Shaping a nanobody against an AsnC family regulator

How does a binder grip a surface that is part helix, part strand and part loop? Exposed hydrophobic side chains need covering, backbone groups need hydrogen-bond partners, and nearby charges need accommodating, all at once. Our target is an AsnC family transcriptional regulator from Paracoccaceae, possibly just one domain of it, and our binder is a nanobody. Every structure and binding change here comes from a computer model judging predicted interfaces, not from measurement.

The target: MNCVFVQFRCTPGKTYEVATAIYDREIVSELFSTSGDWDLIAKIYIPSDADVGHYLSEKLFDIPDIVRTLTTMTFKAF

The starting nanobody: QVQLQESGGGLVQPGGSLRLSCSASGSVSSYMIFGWYRQALGKQRELVANIDGSGRAKYIDSVKGRFTISRDNAKNMVYLQMNSLKPEDTAVYFCNADEGFLAVNEEEYDYWGQGTQVTVSS

Predicted structure:
Amino acid sequence: MNCVFVQFRCTPGKTYEVATAIYDREIVSELFSTSGDWDLIAKIYIPSDADVGHYLSEKLFDIPDIVRTLTTMTFKAF
Amino acid sequence: QVQLQESGGGLVQPGGSLRLSCSASGSVSSYMIFGWYRQALGKQRELVANIDGSGRAKYIDSVKGRFTISRDNAKNMVYLQMNSLKPEDTAVYFCNADEGFLAVNEEEYDYWGQGTQVTVSS
Repeated sequence: MNCVFVQFRCTPGKTYEVATAIYDREIVSELFSTSGDWDLIAKIYIPSDADVGHYLSEKLFDIPDIVRTLTTMTFKAF
Repeated sequence: QVQLQESGGGLVQPGGSLRLSCSASGSVSSYMIFGWYRQALGKQRELVANIDGSGRAKYIDSVKGRFTISRDNAKNMVYLQMNSLKPEDTAVYFCNADEGFLAVNEEEYDYWGQGTQVTVSS
């Protein structure tokens, strides 16, 4: 499993609904609301042999009210 | 780097149809999300429809049932079939390619075409 962080910008007023939908996809180890330009950040474990972009799209694309995402790849936990 | 070129805009009467095409070239990837946006005179650009790499599509409510987005990954083409056109659909339509879930910085997030005019008038 590889770890990535995904930040989400949501339609105003829809952050709770989006967070619930993301959580229900059962791919998130931790999910937080955040201050600043982004509304949510998720820690997501991805199968080591999966294409990250296709995997995330498969799991998350159909969730309404996600306006934008930003994905941070990781290499090593300390 | 991705370059996008739209075509297929024009003048049409209410109830008519148009098919917009978008040709993508350059570093196009299978995970990119393509979309059609529109901007009417004096208004902000708005999403109309988008489509992911697997062909799943989403639409805004005002065009559901009338517009269909599709893509041909082998040809790097994206289409918007617009049926039952209304005067409120008059706008410049832009093709967008979005790095999607692999966007790693906000400055290189997406790419835009130059736009194609759609005018619906009686």

Numbering runs sequentially along each chain, not by an antibody scheme. Each round edits the best design so far, which we call the template.

1. We begin with Y31H and I33F in CDR1, where Tyr31 rests against the target's Gly53 and Ile33 against its Phe61. The modelled interaction gets stronger, and both edits enter the template. His31 only grazes the target's His54, while Phe33 covers its Ser57 as well as Phe61. That broader aromatic contact may outweigh a few losses elsewhere, but we cannot separate the two edits.

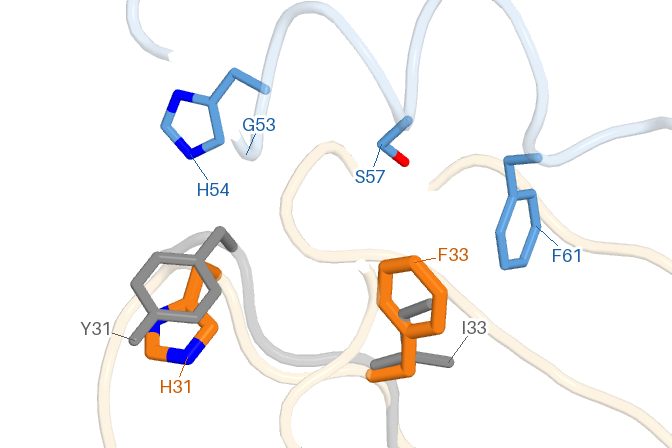
Y31H and I33F near the target's Gly53, His54, Ser57 and Phe61, with old side chains gray, new ones orange and target residues blue. Each close-up shows one of several predicted models, with close polar atoms joined by dashes; the text follows the consensus of the predictions, so the two can differ.

2. L102G removes a CDR3 side chain that lies against the target's Val52 and Gly53. This is predicted to boost binding, so we keep it. Gly102 hardly touches the target, but the binder's Ser30, Arg56 and Gly100 gain hydrogen bonds, while Ala103 and Glu106 give up contacts. Shedding bulk may let the loops settle differently.

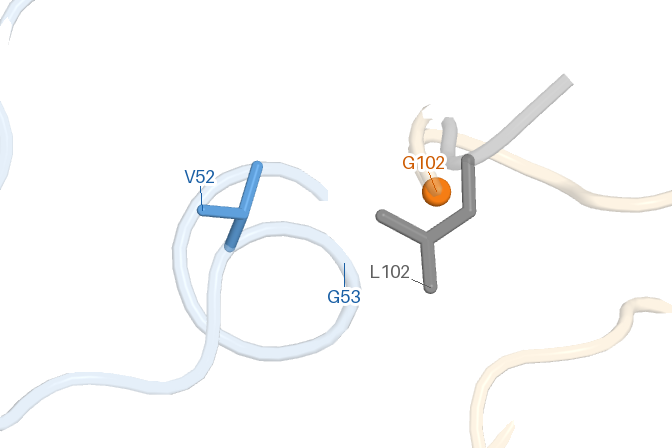
L102G beside the target's Val52 and Gly53.

3. Next come D52Y, G53M and Y109E. In CDR2, Asp52 hydrogen-bonds to the target's Ser57 and contacts Phe61, and the binder's Gly53 brushes the target's His54; in CDR3, Tyr109 leans on the target's Arg68. The calculation strongly disfavors the trio and cannot place the binder reliably. Crowding around CDR2 is plausible, though any of the edits could be responsible.

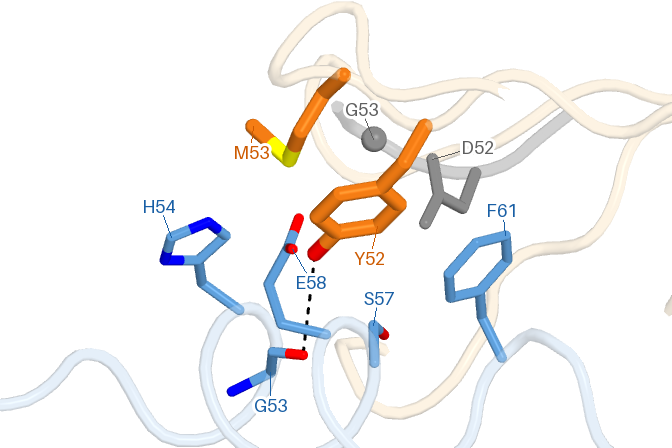
D52Y and G53M with the target's Gly53, His54, Ser57, Glu58 and Phe61.

4. S30D puts a charge on the CDR1 position that hydrogen-bonds to the target's His54. The variant is predicted to bind more weakly, and the template stands. Asp30 finds no lasting partner in this setting, so the missing bond is the likely cost.

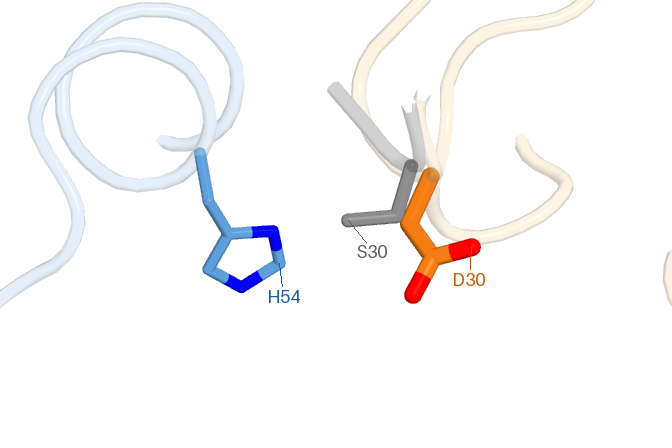
S30D next to the target's His54.

5. Now we combine F33H, G102F and V104Y. Phe33 covers the target's Ser57 and Phe61, while Gly102 skims its Gly53 and Thr71, and Val104 its Leu70 and Thr71. This design comes out far behind in the prediction, with no dependable docking. A more polar ring at 33 could be to blame, as could the added CDR3 bulk.

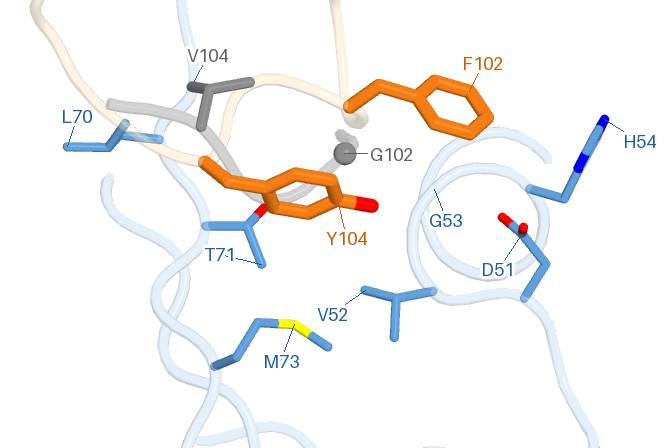
G102F and V104Y among the target's Asp51, Val52, Gly53, His54, Leu70, Thr71 and Met73.

6. F33I, E99W and A103Y alter the ring over the target's Ser57 and Phe61, a CDR3 glutamate with no stable contact, and an alanine against the target's Met73. The modelled interaction gets much weaker. Ile33 reaches only Phe61, Trp99 finds no partner, and Tyr103 stays on Met73. The binder's Ser30 also loses its bond to His54. Reduced coverage may contribute, but the blame cannot be assigned.

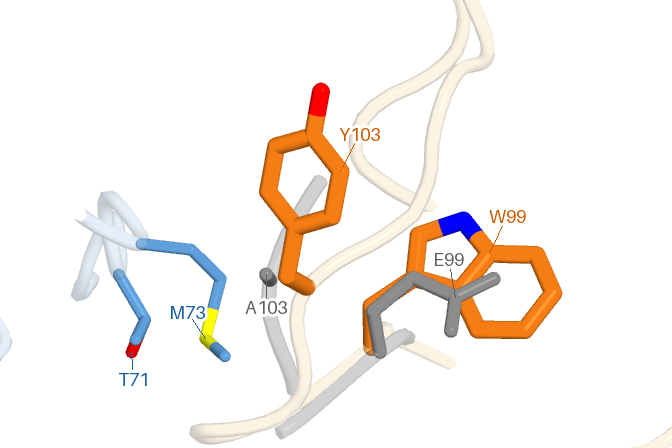
A103Y and E99W, shown with the target's Thr71 and Met73.

7. F33L and D52E change two binder residues that both touch the target's Ser57 and Phe61. Together they are predicted to diminish binding sharply, and no trustworthy arrangement emerges. Leucine lacks the flat ring, and glutamate carries its charge one carbon farther out; either might spoil a close fit.

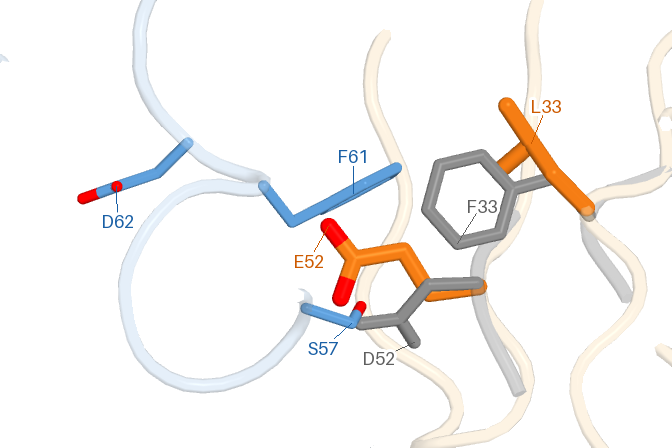
D52E and F33L overlaid on the template's pose, by the target's Ser57, Phe61 and Asp62.

8. Here is E99W alone, replacing the glutamate that has no regular partner on the target. The calculation heavily disfavors it. Trp99 makes no lasting contact either, yet the binder's Ser30 lets go of the target's His54, His31 of Gly53, and Phe101 of Val6. New contacts from the binder's Phe101 and Ala103 apparently do not compensate. The effect looks indirect, perhaps through loop shape.

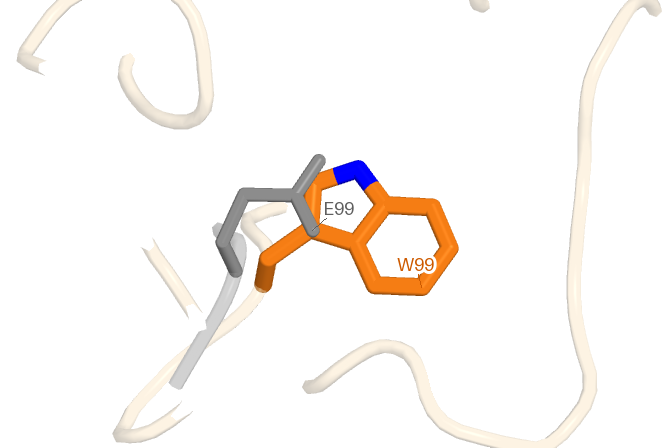
E99W, with no target residue near enough to draw.

9. N105T swaps another CDR3 residue that has no consistent target contact. The result is predicted to bind much more weakly, leaving the round 2 template in place. Thr105 grazes the target's Leu70. The binder's Ala103 gains a backbone bond to Thr71 but leaves Met73, and Phe101 leaves Val6. These small shifts do not explain so large a drop.

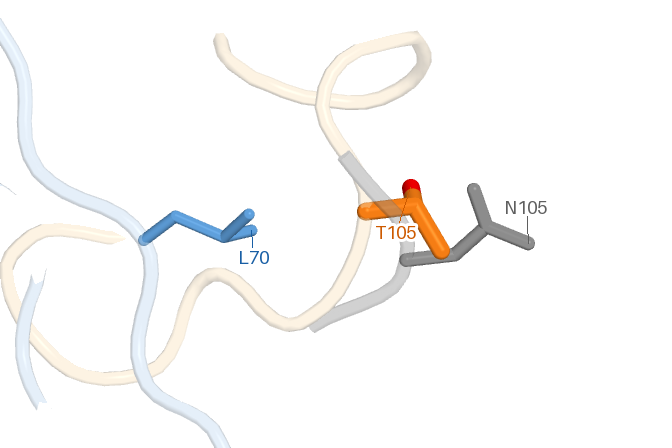
N105T near the target's Leu70.

10. With D52F and V104L, we replace the aspartate bonded to the target's Ser57 and the valine skimming its Leu70 and Thr71. The pair falls far behind in the prediction, without a credible bound structure. Phenylalanine cannot make that hydrogen bond, a reasonable suspect, although the leucine is not tested separately.

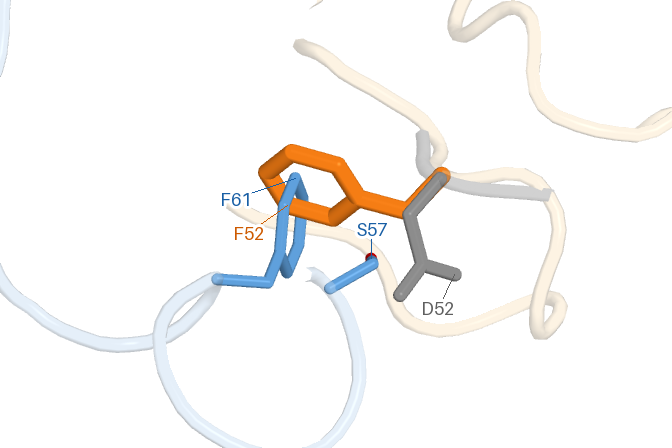
D52F overlaid on the template's pose, with the target's Ser57 and Phe61.

11. G100P edits a CDR3 glycine whose backbone hydrogen-bonds to the target's Thr69, on a strand. Predicted binding drops steeply, and the model settles on no clear placement. Proline has no amide hydrogen and restricts the backbone, so it probably disrupts this pairing.

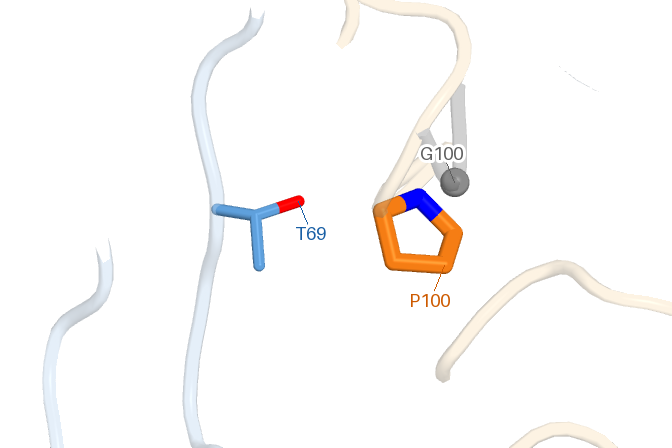
G100P beside the target's Thr69.

12. Now take S30D, E99W and G102A together. Ser30 bonds to the target's His54, Glu99 has no stable partner, and Gly102 brushes the target's Gly53 and Thr71. The combination is favored by the calculation and becomes the template. Asp30 now holds His54, and the binder's His31 gains a hydrogen bond to the target's Asp51 and packing against Asp51 and His54, though some contacts elsewhere go. Neither Trp99 nor Ala102 steadily touches the target. Since S30D and E99W each fell behind alone, the edits seem to depend on one another, perhaps by repositioning CDR1.

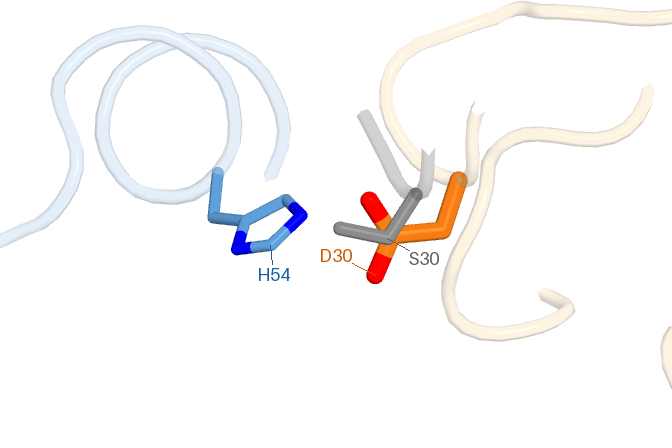
S30D with the target's His54.

13. We apply N105T to this template, where Asn105 lightly touches the target's Leu70. The modelled interaction gets much stronger, and the edit stays. Thr105 still only grazes Leu70, but the binder's Glu106 gains a salt bridge to the target's Arg68, Tyr109 settles against Thr69, and Lys58 against Asp62. Branched threonine may help arrange this version of CDR3; round 9 shows that the predicted benefit depends on context.

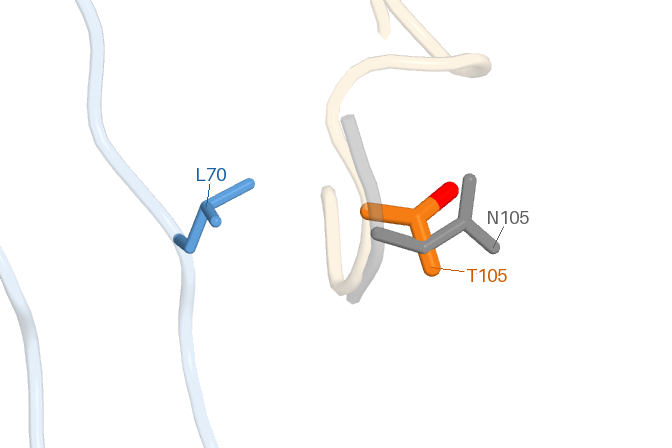
N105T alongside the target's Leu70.

14. Next are K58V and F101H. In CDR2, Lys58 bonds to the backbone of the target's Phe61 and lies against Phe61 and Asp62. In CDR3, Phe101 nestles among the target's Leu56, Ser57, Leu60 and Thr69, its backbone bonded to Thr71. The calculation strongly disfavors this pair and yields no convincing complex. Valine cannot supply lysine's side-chain bond, and histidine is more polar than this niche probably suits; either could matter.

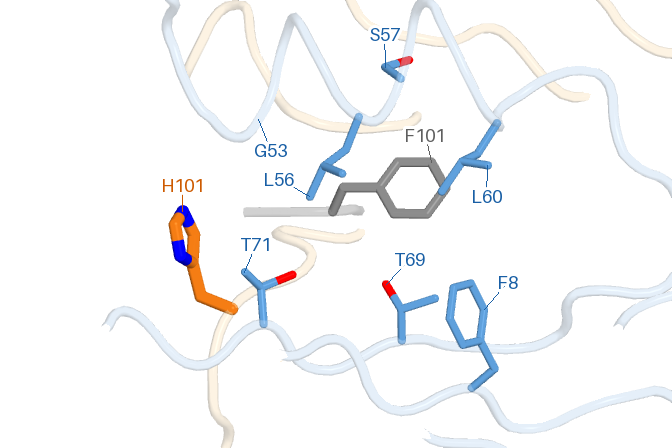
F101H overlaid on the template's pose, among the target's Phe8, Gly53, Leu56, Ser57, Leu60, Thr69 and Thr71.

15. H31S shrinks the histidine that bonds to the target's Asp51 and rests on Asp51, Gly53 and His54. It is predicted to diminish binding, so His31 remains. Ser31 bonds to His54, but the binder's Asp30 loses its own bond there. Serine seems too small to replace a ring that both packs and hydrogen-bonds.

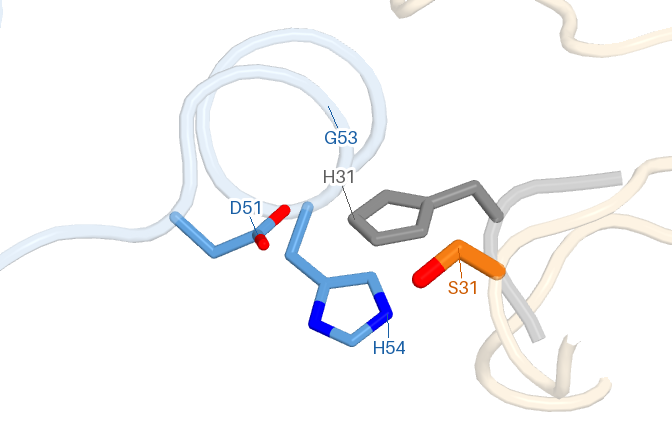
H31S near the target's Asp51, Gly53 and His54.

16. D30Y and F33L replace the aspartate bonded to the target's His54 and the ring covering its Ser57 and Phe61. The variant comes out far behind in the prediction, its position unresolved. A lost polar contact or poorer packing could account for this, and we cannot tell which.

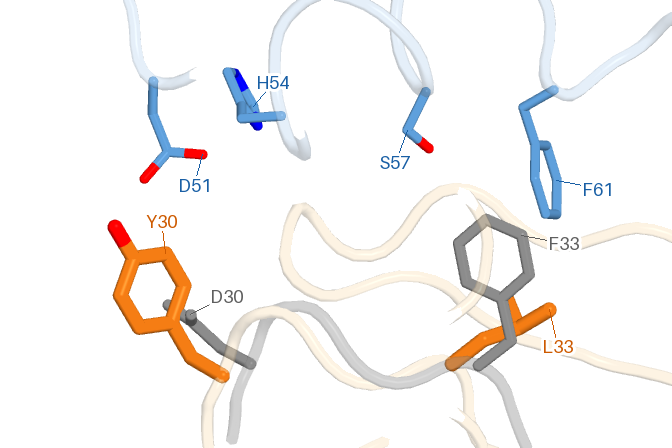
D30Y and F33L with the target's Asp51, His54, Ser57 and Phe61.

The best design is the round 13 template, carrying S30D, Y31H, I33F, E99W, L102A and N105T relative to the start. It has a confidently modelled interface and is predicted to bind far more tightly than the starting nanobody.

Its sequence: QVQLQESGGGLVQPGGSLRLSCSASGSVSDHMFFGWYRQALGKQRELVANIDGSGRAKYIDSVKGRFTISRDNAKNMVYLQMNSLKPEDTAVYFCNADWGFAAVTEEEYDYWGQGTQVTVSS

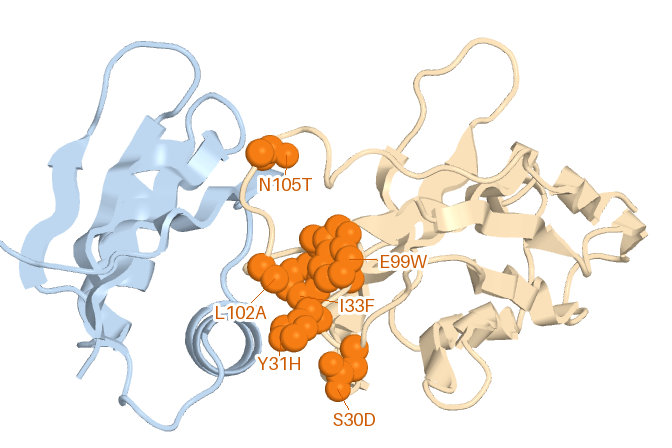
The final complex, with the target pale blue, the binder pale orange and side chains that differ from the start as orange spheres.

So what does this target want? The predictions favor aromatic cover from the binder's Phe33 over the target's Phe61, flanked by Asp52, Arg56 and Lys58, and from Phe101 against the target's Leu56 and Leu60. They favor hydrogen-bonding side chains at binder positions 30, 31 and 52, facing the target's His54, Asp51 and Ser57. In CDR3, the preferred design offers backbone bonds from Gly100, Phe101 and Ala103 to the target's Thr69 and Thr71. Its acidic Glu106 and Asp110 meet the target's Arg68, with Glu106 also reaching Arg9 and Tyr109 packing alongside.

The predictions argue against proline at binder position 100, serine at 31 and, more tentatively, bulk at 102. Every variant replacing Phe33, Asp52 or Phe101 is strongly disfavored, though always alongside other edits. Asp30, Trp99 and Thr105 are favored only in the right company, so judge such edits within the loops that carry them.